Q: The target is a helix-turn-helix transcriptional regulator from Alphaproteobacteria: MTNSTKKTEKVFLTRADLKALGIDQSNSTLLRAEGRNAFPRRIRLSAAKVCWDRQEIHDWINARKAERAHWHYADAS

The starting antibody Fv, numbered sequentially along each chain, is: VH: EVQLVQSGAEVKKPGESLKISCKGSGYPSSFANLGWVRQMPGKGLEWMGIIDIAYGNIRYSPSFQGQVTISADKSITTAYLQWSSLKASDTAMYYCARYLQRGNYPIIHLWGQGTLVTVSS VL: DIVMTQTPLSSPVTLGQPASISCRSSQSLLEDDGKSVLSWLQQRPGQPPRLLIYEASNRASGVPDRFSGSGAGTDFTLKISRVEAEDVGVYYCMQGLQTPFTFGGGTKVEIK

Predicted complex (target, then binder):
């Protein structure tokens, strides 16, 4: 039983949950990033089911927000 | 301001153990990678491995897998490099390096001052 | 492993003249975003390395504009348009595309 809907949010995020958060890179792109410590490593719940830890994903999102203060983006001029 | 401060120089004998440290200040407590790089006297740079300080995920260079241990203590934003039994060939300067996320890959943006390890009988 | 090959090994230059350093990777450093994951580092005598260039051509904060990087994929060049005394040191390229991350062998820039 949850104490409130906001305090008991999912601990394990699915691929669909990542897309809902705006993380929509392809599976192969995410696998490569995981392999260089540039994205949280997936958790295998079963042979056919993977997920990501919610806190790790939010920490990654915060790191990406901080990235904008440190790098020059070569966006369209 | 973000800084990396490494532990002081070490003079050791073959067979002794050693653990050196790299403490970051101004680190976010979130997703952050720190790496170790060896530079043998008069030689180039060699990547040893990377660790996510918060979660402890480690990748080693194959050349160093099983030769050293990389670890971290999140509570004090510190990474460690450790030998169980030093050899004379471990004599080198050891740098820690802080990675920042850039797109889908990490880039080294900050280097520690280095820790000189001298191993001689 | 991605092998990074730098040339020349040594680049003696006259003050105020240009220097050019080449780096080649054994496989493409392009990521899906079209960026090459290639950095250039400077190591002055007795100092730790310092980031000069990231993504092949972007200067890091505080790096003078006499430093420029170019290239994509497997072939990369670092240029110093007018070498100053403070530019003496060893320059390394480094790939960050896949572990193990790897460095070039270094190019020593010195004043003749």
């Amino acid at each position: 039983m949850t104490n409130s809907t906001k305090k008991t949010e999912k601990v394990f995020l699915t691929r669909a949950d990542l897309k809902a958060l705006g993380i929509d890179q392809s599976n192969s792109t995410l696998l490569r990033a995981e392999g260089r410590n540039a994205f949280p490593r997936r958790i295998r719940l079963s042979a056919a089911k993977v997920c990501w830890d919610r806190q790790e994903i939010h920490d990654w999102i915060n790191a990406r927000k901080a990235e904008r203060a440190h790098w020059h983006y070569a966006d369209a001029s | 301001e973000v800084q990396l401060v490494q532990s002081g120089a070490e003079v050791k004998k073959p067979g002794e153990s050693l653990k050196i440290s790299c403490k970051g200040s101004g680190y976010p407590s979130s997703f952050a990678n720190l790496g170790w790089v060896r530079q043998m006297p008069g030689k180039g740079l060699e990547w040893m491995g990377i660790i996510d300080i918060a979660y402890g995920n480690i990748r080693y260079s194959p050349s160093f897998q099983g030769q050293v241990t990389i670890s971290a203590d999140k509570s004090i934003t510190t990474a460690y490099l450790q030998w169980s039994s030093l050899k004379a060939s471990d004599t080198a300067m050891y740098y820690c390096a802080r990675y920042l996320q850039r797109g889908n890959y990490p880039i080294i943006h900050l280097w520690g001052q280095g820790t000189l390890v001298t191993v001689s009988s | 492993d991605i092998v990074m090959t730098q040339t020349p090994l040594s680049s003696p230059v006259t003050l105020g003249q240009p220097a050019s350093i080449s780096c080649r990777s054994s496989q493409s450093l392009l990521e899906d975003d079209g960026k090459s994951v290639l950095s250039w580092l400077q190591q002055r005598p007795g100092q730790p390395p310092r980031l000069l260039i990231y993504e092949a051509s972007n200067r890091a904060s505080g790096v003078p504009d006499r430093f420029s990087g170019s290239g994509a994929g497997t072939d990369f060049t670092l240029k110093i348009s007018r070498v100053e005394a403070e530019d003496v040191g060893v320059y390394y390229c480094m790939q960050g595309l896949q572990t193990p991350f790897t460095f070039g062998g270094g190019t020593k820039v010195e004043i003749k």

A: All structures and binding outcomes here are computed, not measured.

Q: In heavy-chain F31Y/N57R/H109E, the original Phe31 rests against target Phe39, Pro40 and Trp60, Asn57 meets target Asn37 and Arg41, and His109 has no steady partner. How does predicted binding shift, if at all?

A: It hardly shifts, so the starting design stays. Arg57 adds a salt bridge to target Glu56, while Tyr31 moves to target Asp59, Asn62 and Ala63. Gains and losses may cancel.

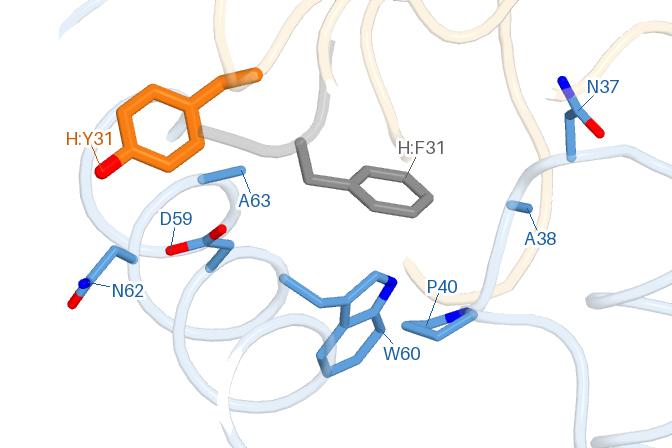
Heavy-chain F31Y, old side chain gray and new orange, with target Pro40, Asp59, Trp60 and Ala63 in blue. Dashes in these pictures mark polar contacts in a single prediction; a bond that most other predictions lack is treated as absent in the text.

Q: Should I prioritize heavy-chain N57R/L100M/P106L? Besides Asn57 in CDR-H2, it changes CDR-H3's Leu100, against target His70 and Trp71, and Pro106, against target Arg36.

A: Yes, predicted binding rises, making this the best design so far. Arg57 pairs with target Glu56, Leu106 lies against target Asn37 and Ala38, and Met100 only grazes the surface. Charge pairing and repacking may both help, but neither is isolated.

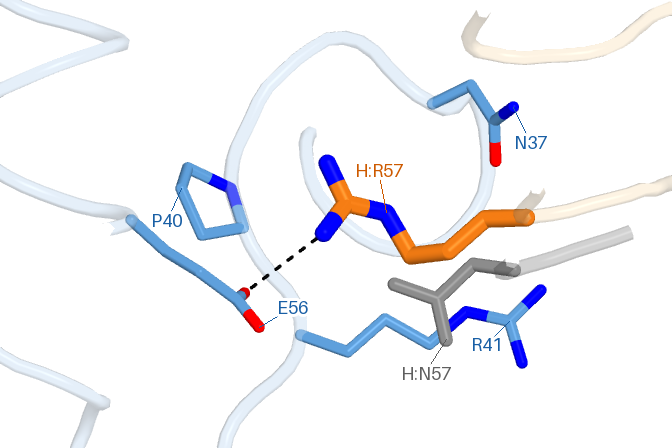
Heavy-chain N57R with target Asn37, Arg41 and Glu56.

Q: What is the impact of heavy-chain R102K/N104F/H109D in CDR-H3? Arg102 pairs with target Asp75, Asn104 touches target Gln25, Thr29 and Arg36, and His109 brushes target Trp71 and Ala74.

A: Predicted binding strength is essentially unaffected, and the mutant is dropped. Phe104 enters a largely hydrophobic target pocket including Leu30, Phe39 and Trp60, while Lys102 meets target Glu67, Trp71 and Tyr73. Losing the salt bridge might offset the added packing.

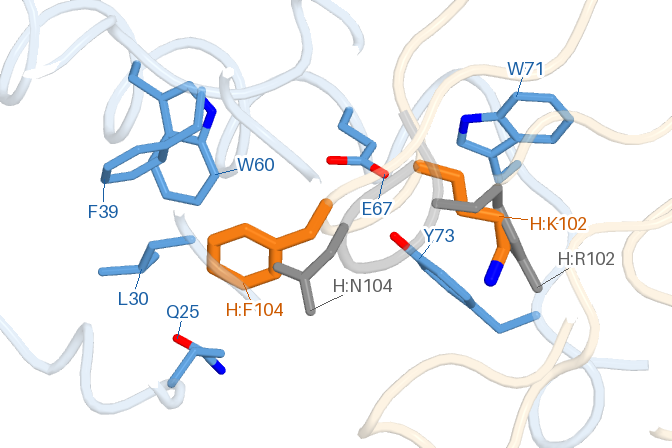
Heavy-chain N104F/R102K with target Leu30, Phe39, Trp60, Glu67 and Trp71.

Q: Does heavy-chain A32Y/N104F strengthen the modelled hold? Ala32 in CDR-H1 has no steady contact, and Asn104 hydrogen-bonds to target Gln25.

A: Yes, predicted binding strengthens, and both replacements are kept. Phe104 nestles among target Ile23, Gln25, Leu30, Ala33, Phe39 and Trp60, retaining a backbone hydrogen bond to target Arg36. An aromatic ring probably suits this pocket better than a small amide. Still, the previous mutant had it without gaining, so its companions may matter, even though Tyr32 makes no steady contact.

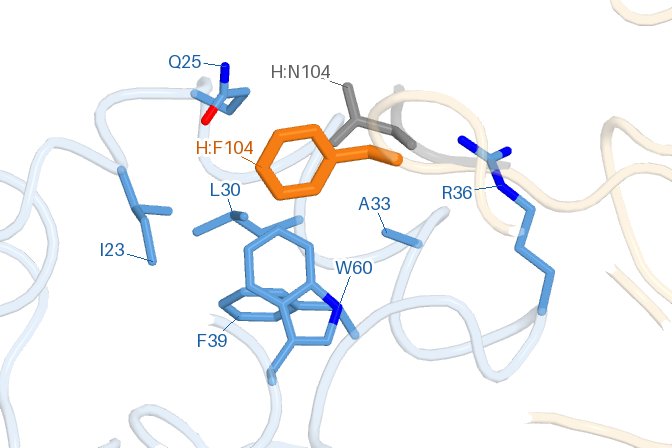
Heavy-chain N104F with target Ile23, Leu30, Phe39 and Trp60.

Q: Is heavy-chain Y55S/R57N/Q101N a gain or a loss? Tyr55 touches target Glu56 and Asp59, Arg57 pairs with that Glu56, and Gln101 meets target Ala38 and Arg64.

A: Seemingly neither in the prediction, so nothing is kept. Ser55 loses contact and the salt bridge goes, but Asn101 adds hydrogen bonds to target Arg64 and Trp71, possibly compensating.

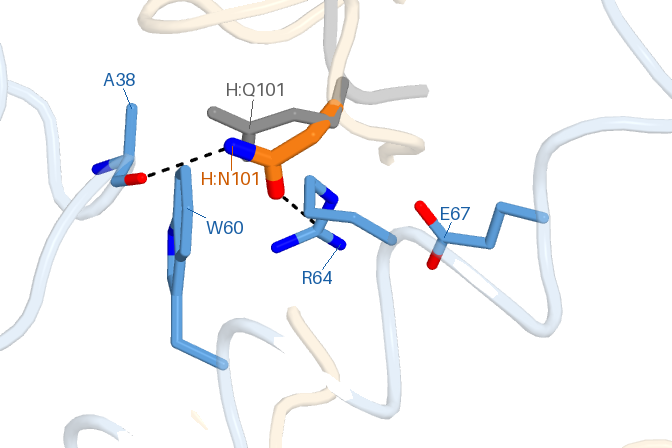
Heavy-chain Q101N with target Ala38 and Arg64.

Q: Would binding suffer with heavy-chain N33R/F104Y and light-chain Y54H? Asn33 in CDR-H1 hydrogen-bonds to target Asn37, Phe104 fills the pocket, and framework Tyr54 bonds to the backbone of target Ala74.

A: Yes, it is predicted to suffer greatly. Arg33 gives up the bonds to target Asn37 and pairs with target Glu67, but sits near the like charge of target Arg64. His54 loses contact. Tyr104 keeps the pocket contacts, though burying its hydroxyl may be costly. Any of these could contribute.

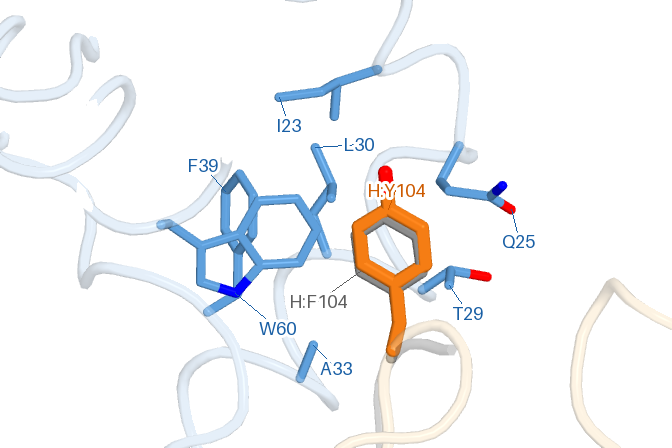
Heavy-chain F104Y with target Ile23, Leu30, Phe39 and Trp60.

Q: How does binding shift with heavy-chain I107V and light-chain G96L/L97W? Ile107 has no steady contact. In CDR-L3, Gly96 brushes target Arg36 and Leu97 bonds to it through the backbone.

A: It shifts upward in the prediction, giving a new best design so far. Trp97 keeps that bond and also lies against target Arg32. Broad aromatic rings suit arginine's flat, charged group, which may explain the gain, although Val107 and Leu96 could help indirectly.

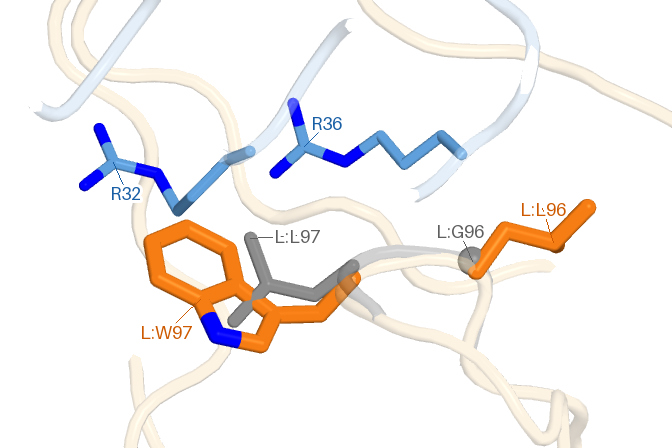
Light-chain L97W/G96L with target Arg32 and Arg36.

Q: Should I prioritize heavy-chain M100L/L106I/H109D? Met100 rests on target Trp71, which His109 brushes, and Leu106 sits against target Ala38.

A: No, predicted binding falls sharply. Leu100 only grazes that tryptophan, Asp109 has no steady partner, and Ile106 touches target Arg36 and Ala38. Isoleucine's branching near the backbone might strain CDR-H3, but the contacts do not explain so large a drop.

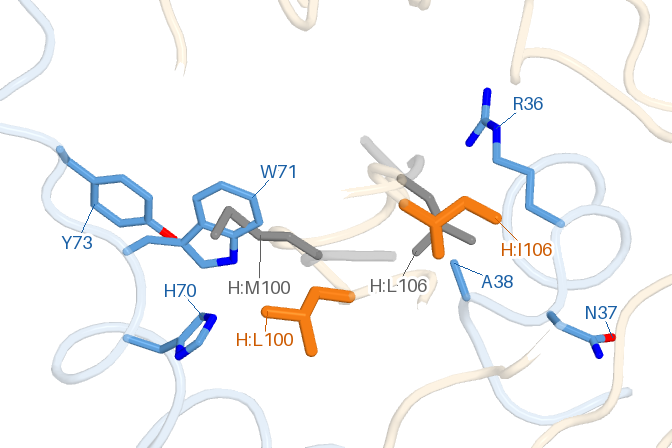
Heavy-chain L106I/M100L with target Arg36, Ala38 and Trp71.

Q: What is the impact of heavy-chain Y99R/F104L? Tyr99 in CDR-H3 has no steady target contact, while Phe104 occupies the pocket.

A: Computed binding strength decreases greatly. Leu104 no longer reaches target Ile23 or Leu30. Arg99 bonds to the target backbone at Arg36 and Asn37, while heavy-chain Asn33 loses its bonds to the latter. An underfilled pocket and disturbed hydrogen bonding are both plausible causes.

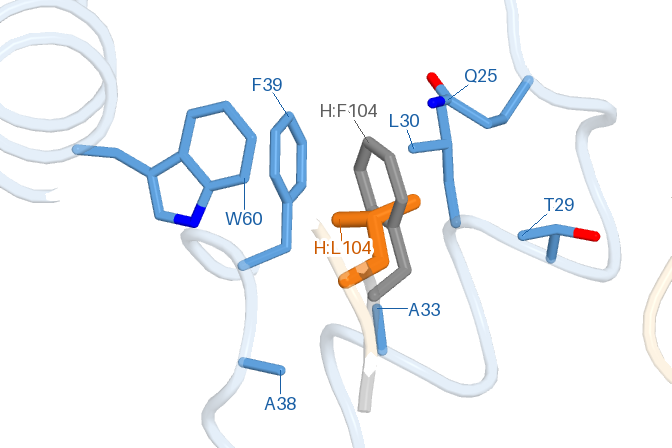
Heavy-chain F104L with target Leu30, Ala33, Phe39 and Trp60.

Q: Does heavy-chain I58L/R102K with light-chain L96N strengthen the hold? Ile58 has a backbone bond to target Arg41, Arg102 now lacks a steady partner, and Leu96 brushes target Arg36.

A: No, predicted binding stays roughly where it is, and the mutant is set aside. Lys102 reaches target Trp71, Leu58 loses the backbone bond, and Asn96 still makes only glancing contact. These changes may balance.

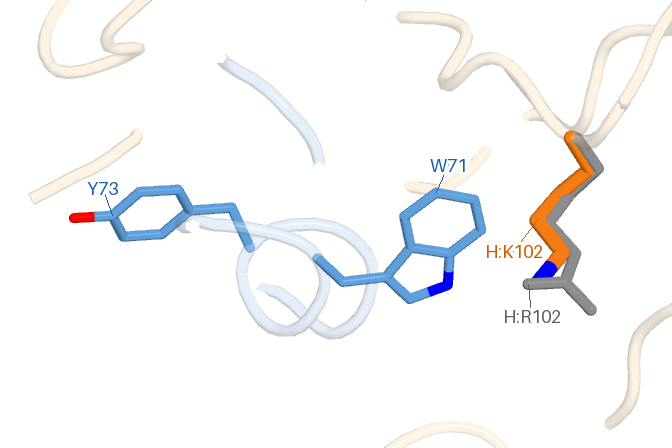
Heavy-chain R102K with target Trp71 and Tyr73.

Q: Is heavy-chain P28I/Y55T with light-chain A56G a gain or a loss? Pro28 in CDR-H1 touches target His70, Tyr55 meets target Glu56 and Asp59, and Ala56 in CDR-L2 has no steady contact.

A: Seemingly a loss, as modelled. None of the new residues holds a contact, and heavy-chain Arg57 loses its salt bridge. The Y55S mutant tolerates similar losses, perhaps because it gains hydrogen bonds through heavy-chain Asn101.

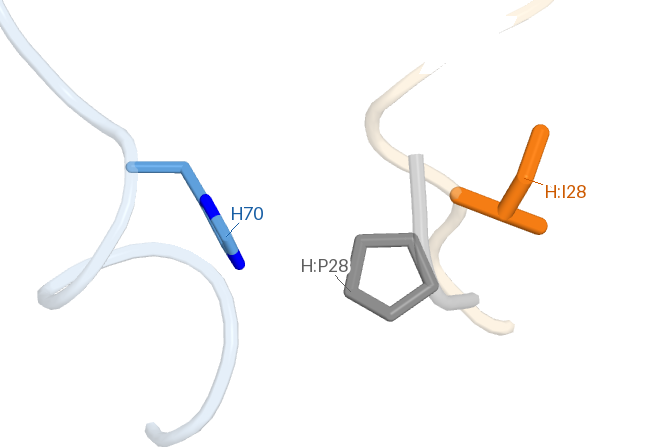
Heavy-chain P28I with target His70.

Q: Would binding suffer with heavy-chain I51V/I58L/G103F? Ile51 in CDR-H2 skims target Asn37, Ile58 bonds to target Arg41, and Gly103 in CDR-H3 skims target Trp60.

A: No, it is expected to hold steady, leaving the best design so far unchanged. Leu58 keeps the backbone bond this time, and neither Val51 nor Phe103 gains contacts. The added ring apparently finds little to rest on.

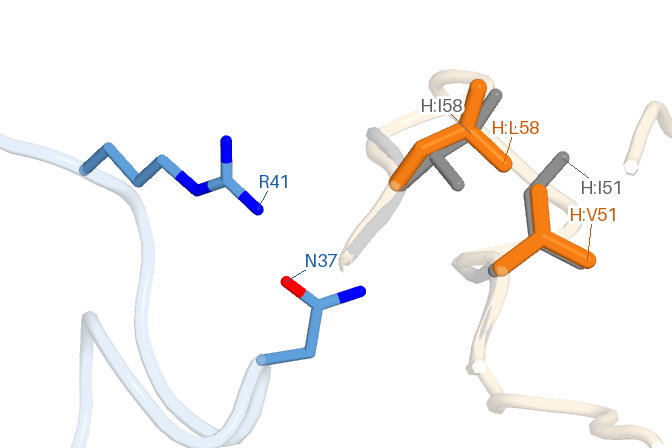
Heavy-chain I58L/I51V with target Asn37 and Arg41.

Q: How does binding shift with heavy-chain L106D and light-chain T99R? Leu106 lies against target Ala38, and Thr99 in CDR-L3 bonds to the backbone of target Gly35.

A: Predicted binding shifts steeply downward. Asp106 only grazes target Arg36, Arg99 bonds to that residue's backbone, and heavy-chain Asn33 and Ile50 each lose a contact with target Asn37. Putting charges into this closely packed region is probably costly.

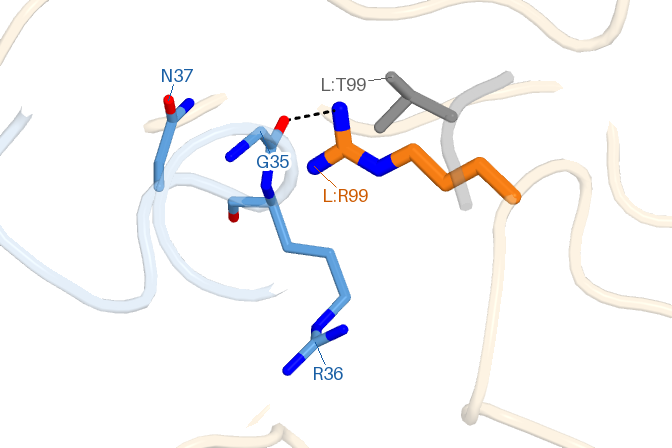
Light-chain T99R with target Gly35, Arg36 and Asn37.

Q: Should I prioritize heavy-chain R59Y/L106F with light-chain T99N? Arg59 in CDR-H2 and Thr99 both bond to the backbone of target Gly35, and Leu106 touches target Ala38.

A: No, predicted binding falls. Asn99 keeps its bond, but Tyr59 does not. Phe106 presses on target Asn37 and Ala38, and heavy-chain Asn33 loses its bond to the target backbone, which suggests crowding.

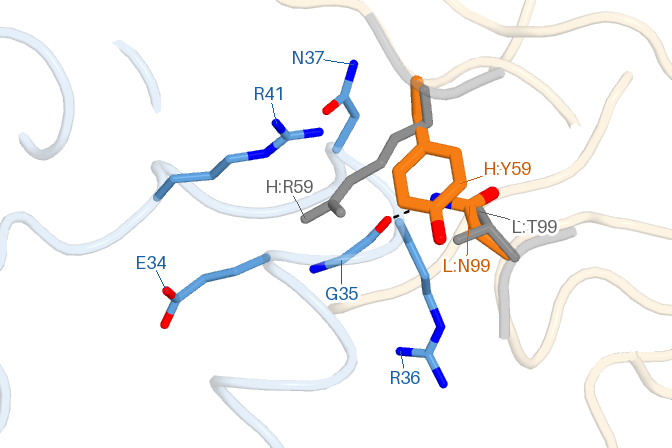
Heavy-chain R59Y and light-chain T99N with target Gly35, Asn37 and Arg41.

Q: What is the impact of heavy-chain Y27N/Y55D/R57Y? Tyr27 in CDR-H1 brushes target Glu67, His70 and Trp71, Tyr55 meets target Glu56 and Asp59, and Arg57 engages target Asn37, Arg41 and Glu56.

A: Predicted binding strength decreases. Asp55 pairs with target Arg41, but Tyr57 keeps only the packing against that arginine, and Asn27 loses contact. The new salt bridge apparently cannot cover the losses.

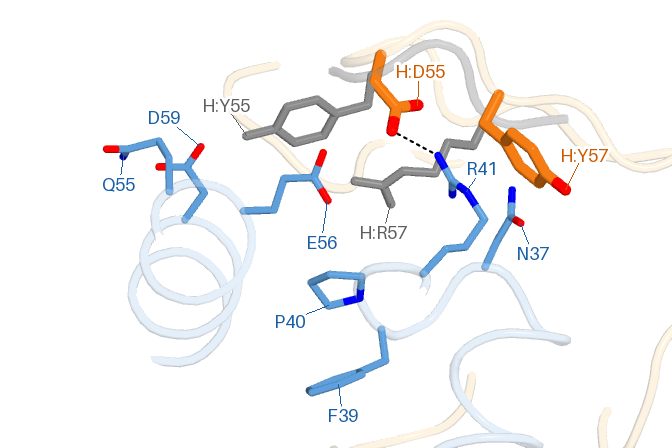
Heavy-chain R57Y/Y55D with target Asn37, Arg41, Glu56 and Asp59.

Q: Which design is best overall?

A: The one carrying heavy-chain A32Y/N57R/L100M/N104F/P106L/I107V and light-chain G96L/L97W. It is predicted to bind far better than the start, with a confidently modelled interface: VH: EVQLVQSGAEVKKPGESLKISCKGSGYPSSFYNLGWVRQMPGKGLEWMGIIDIAYGRIRYSPSFQGQVTISADKSITTAYLQWSSLKASDTAMYYCARYMQRGFYLVIHLWGQGTLVTVSS VL: DIVMTQTPLSSPVTLGQPASISCRSSQSLLEDDGKSVLSWLQQRPGQPPRLLIYEASNRASGVPDRFSGSGAGTDFTLKISRVEAEDVGVYYCMQLWQTPFTFGGGTKVEIK

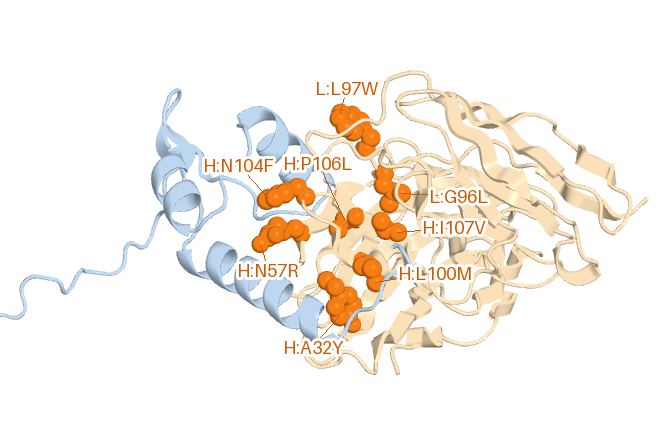
The final complex, target pale blue and binder pale orange, with side chains that differ from the start as orange spheres.

Q: What does this target want from a binder?

A: The predictions favor phenylalanine at heavy-chain 104 in the hydrophobic pocket, leucine at heavy-chain 106 against target Ala38, and tryptophan at light-chain 97 against target Arg32. They also favor complementary charges: light-chain Glu31 and Asp32 facing the target's Arg32 and Arg36 patch, and heavy-chain Arg57 facing target Glu56, though that pair appears replaceable.

Heavy-chain Asn33 looks worth preserving, since every mutant that loses any of its hydrogen bonds to target Asn37 fares worse. The predictions disfavor mutants that put charges at heavy-chain 33, 99 or 106 or light-chain 99, or that replace heavy-chain Phe104 or Leu106. Because the replacements come in groups, each preference remains an inference.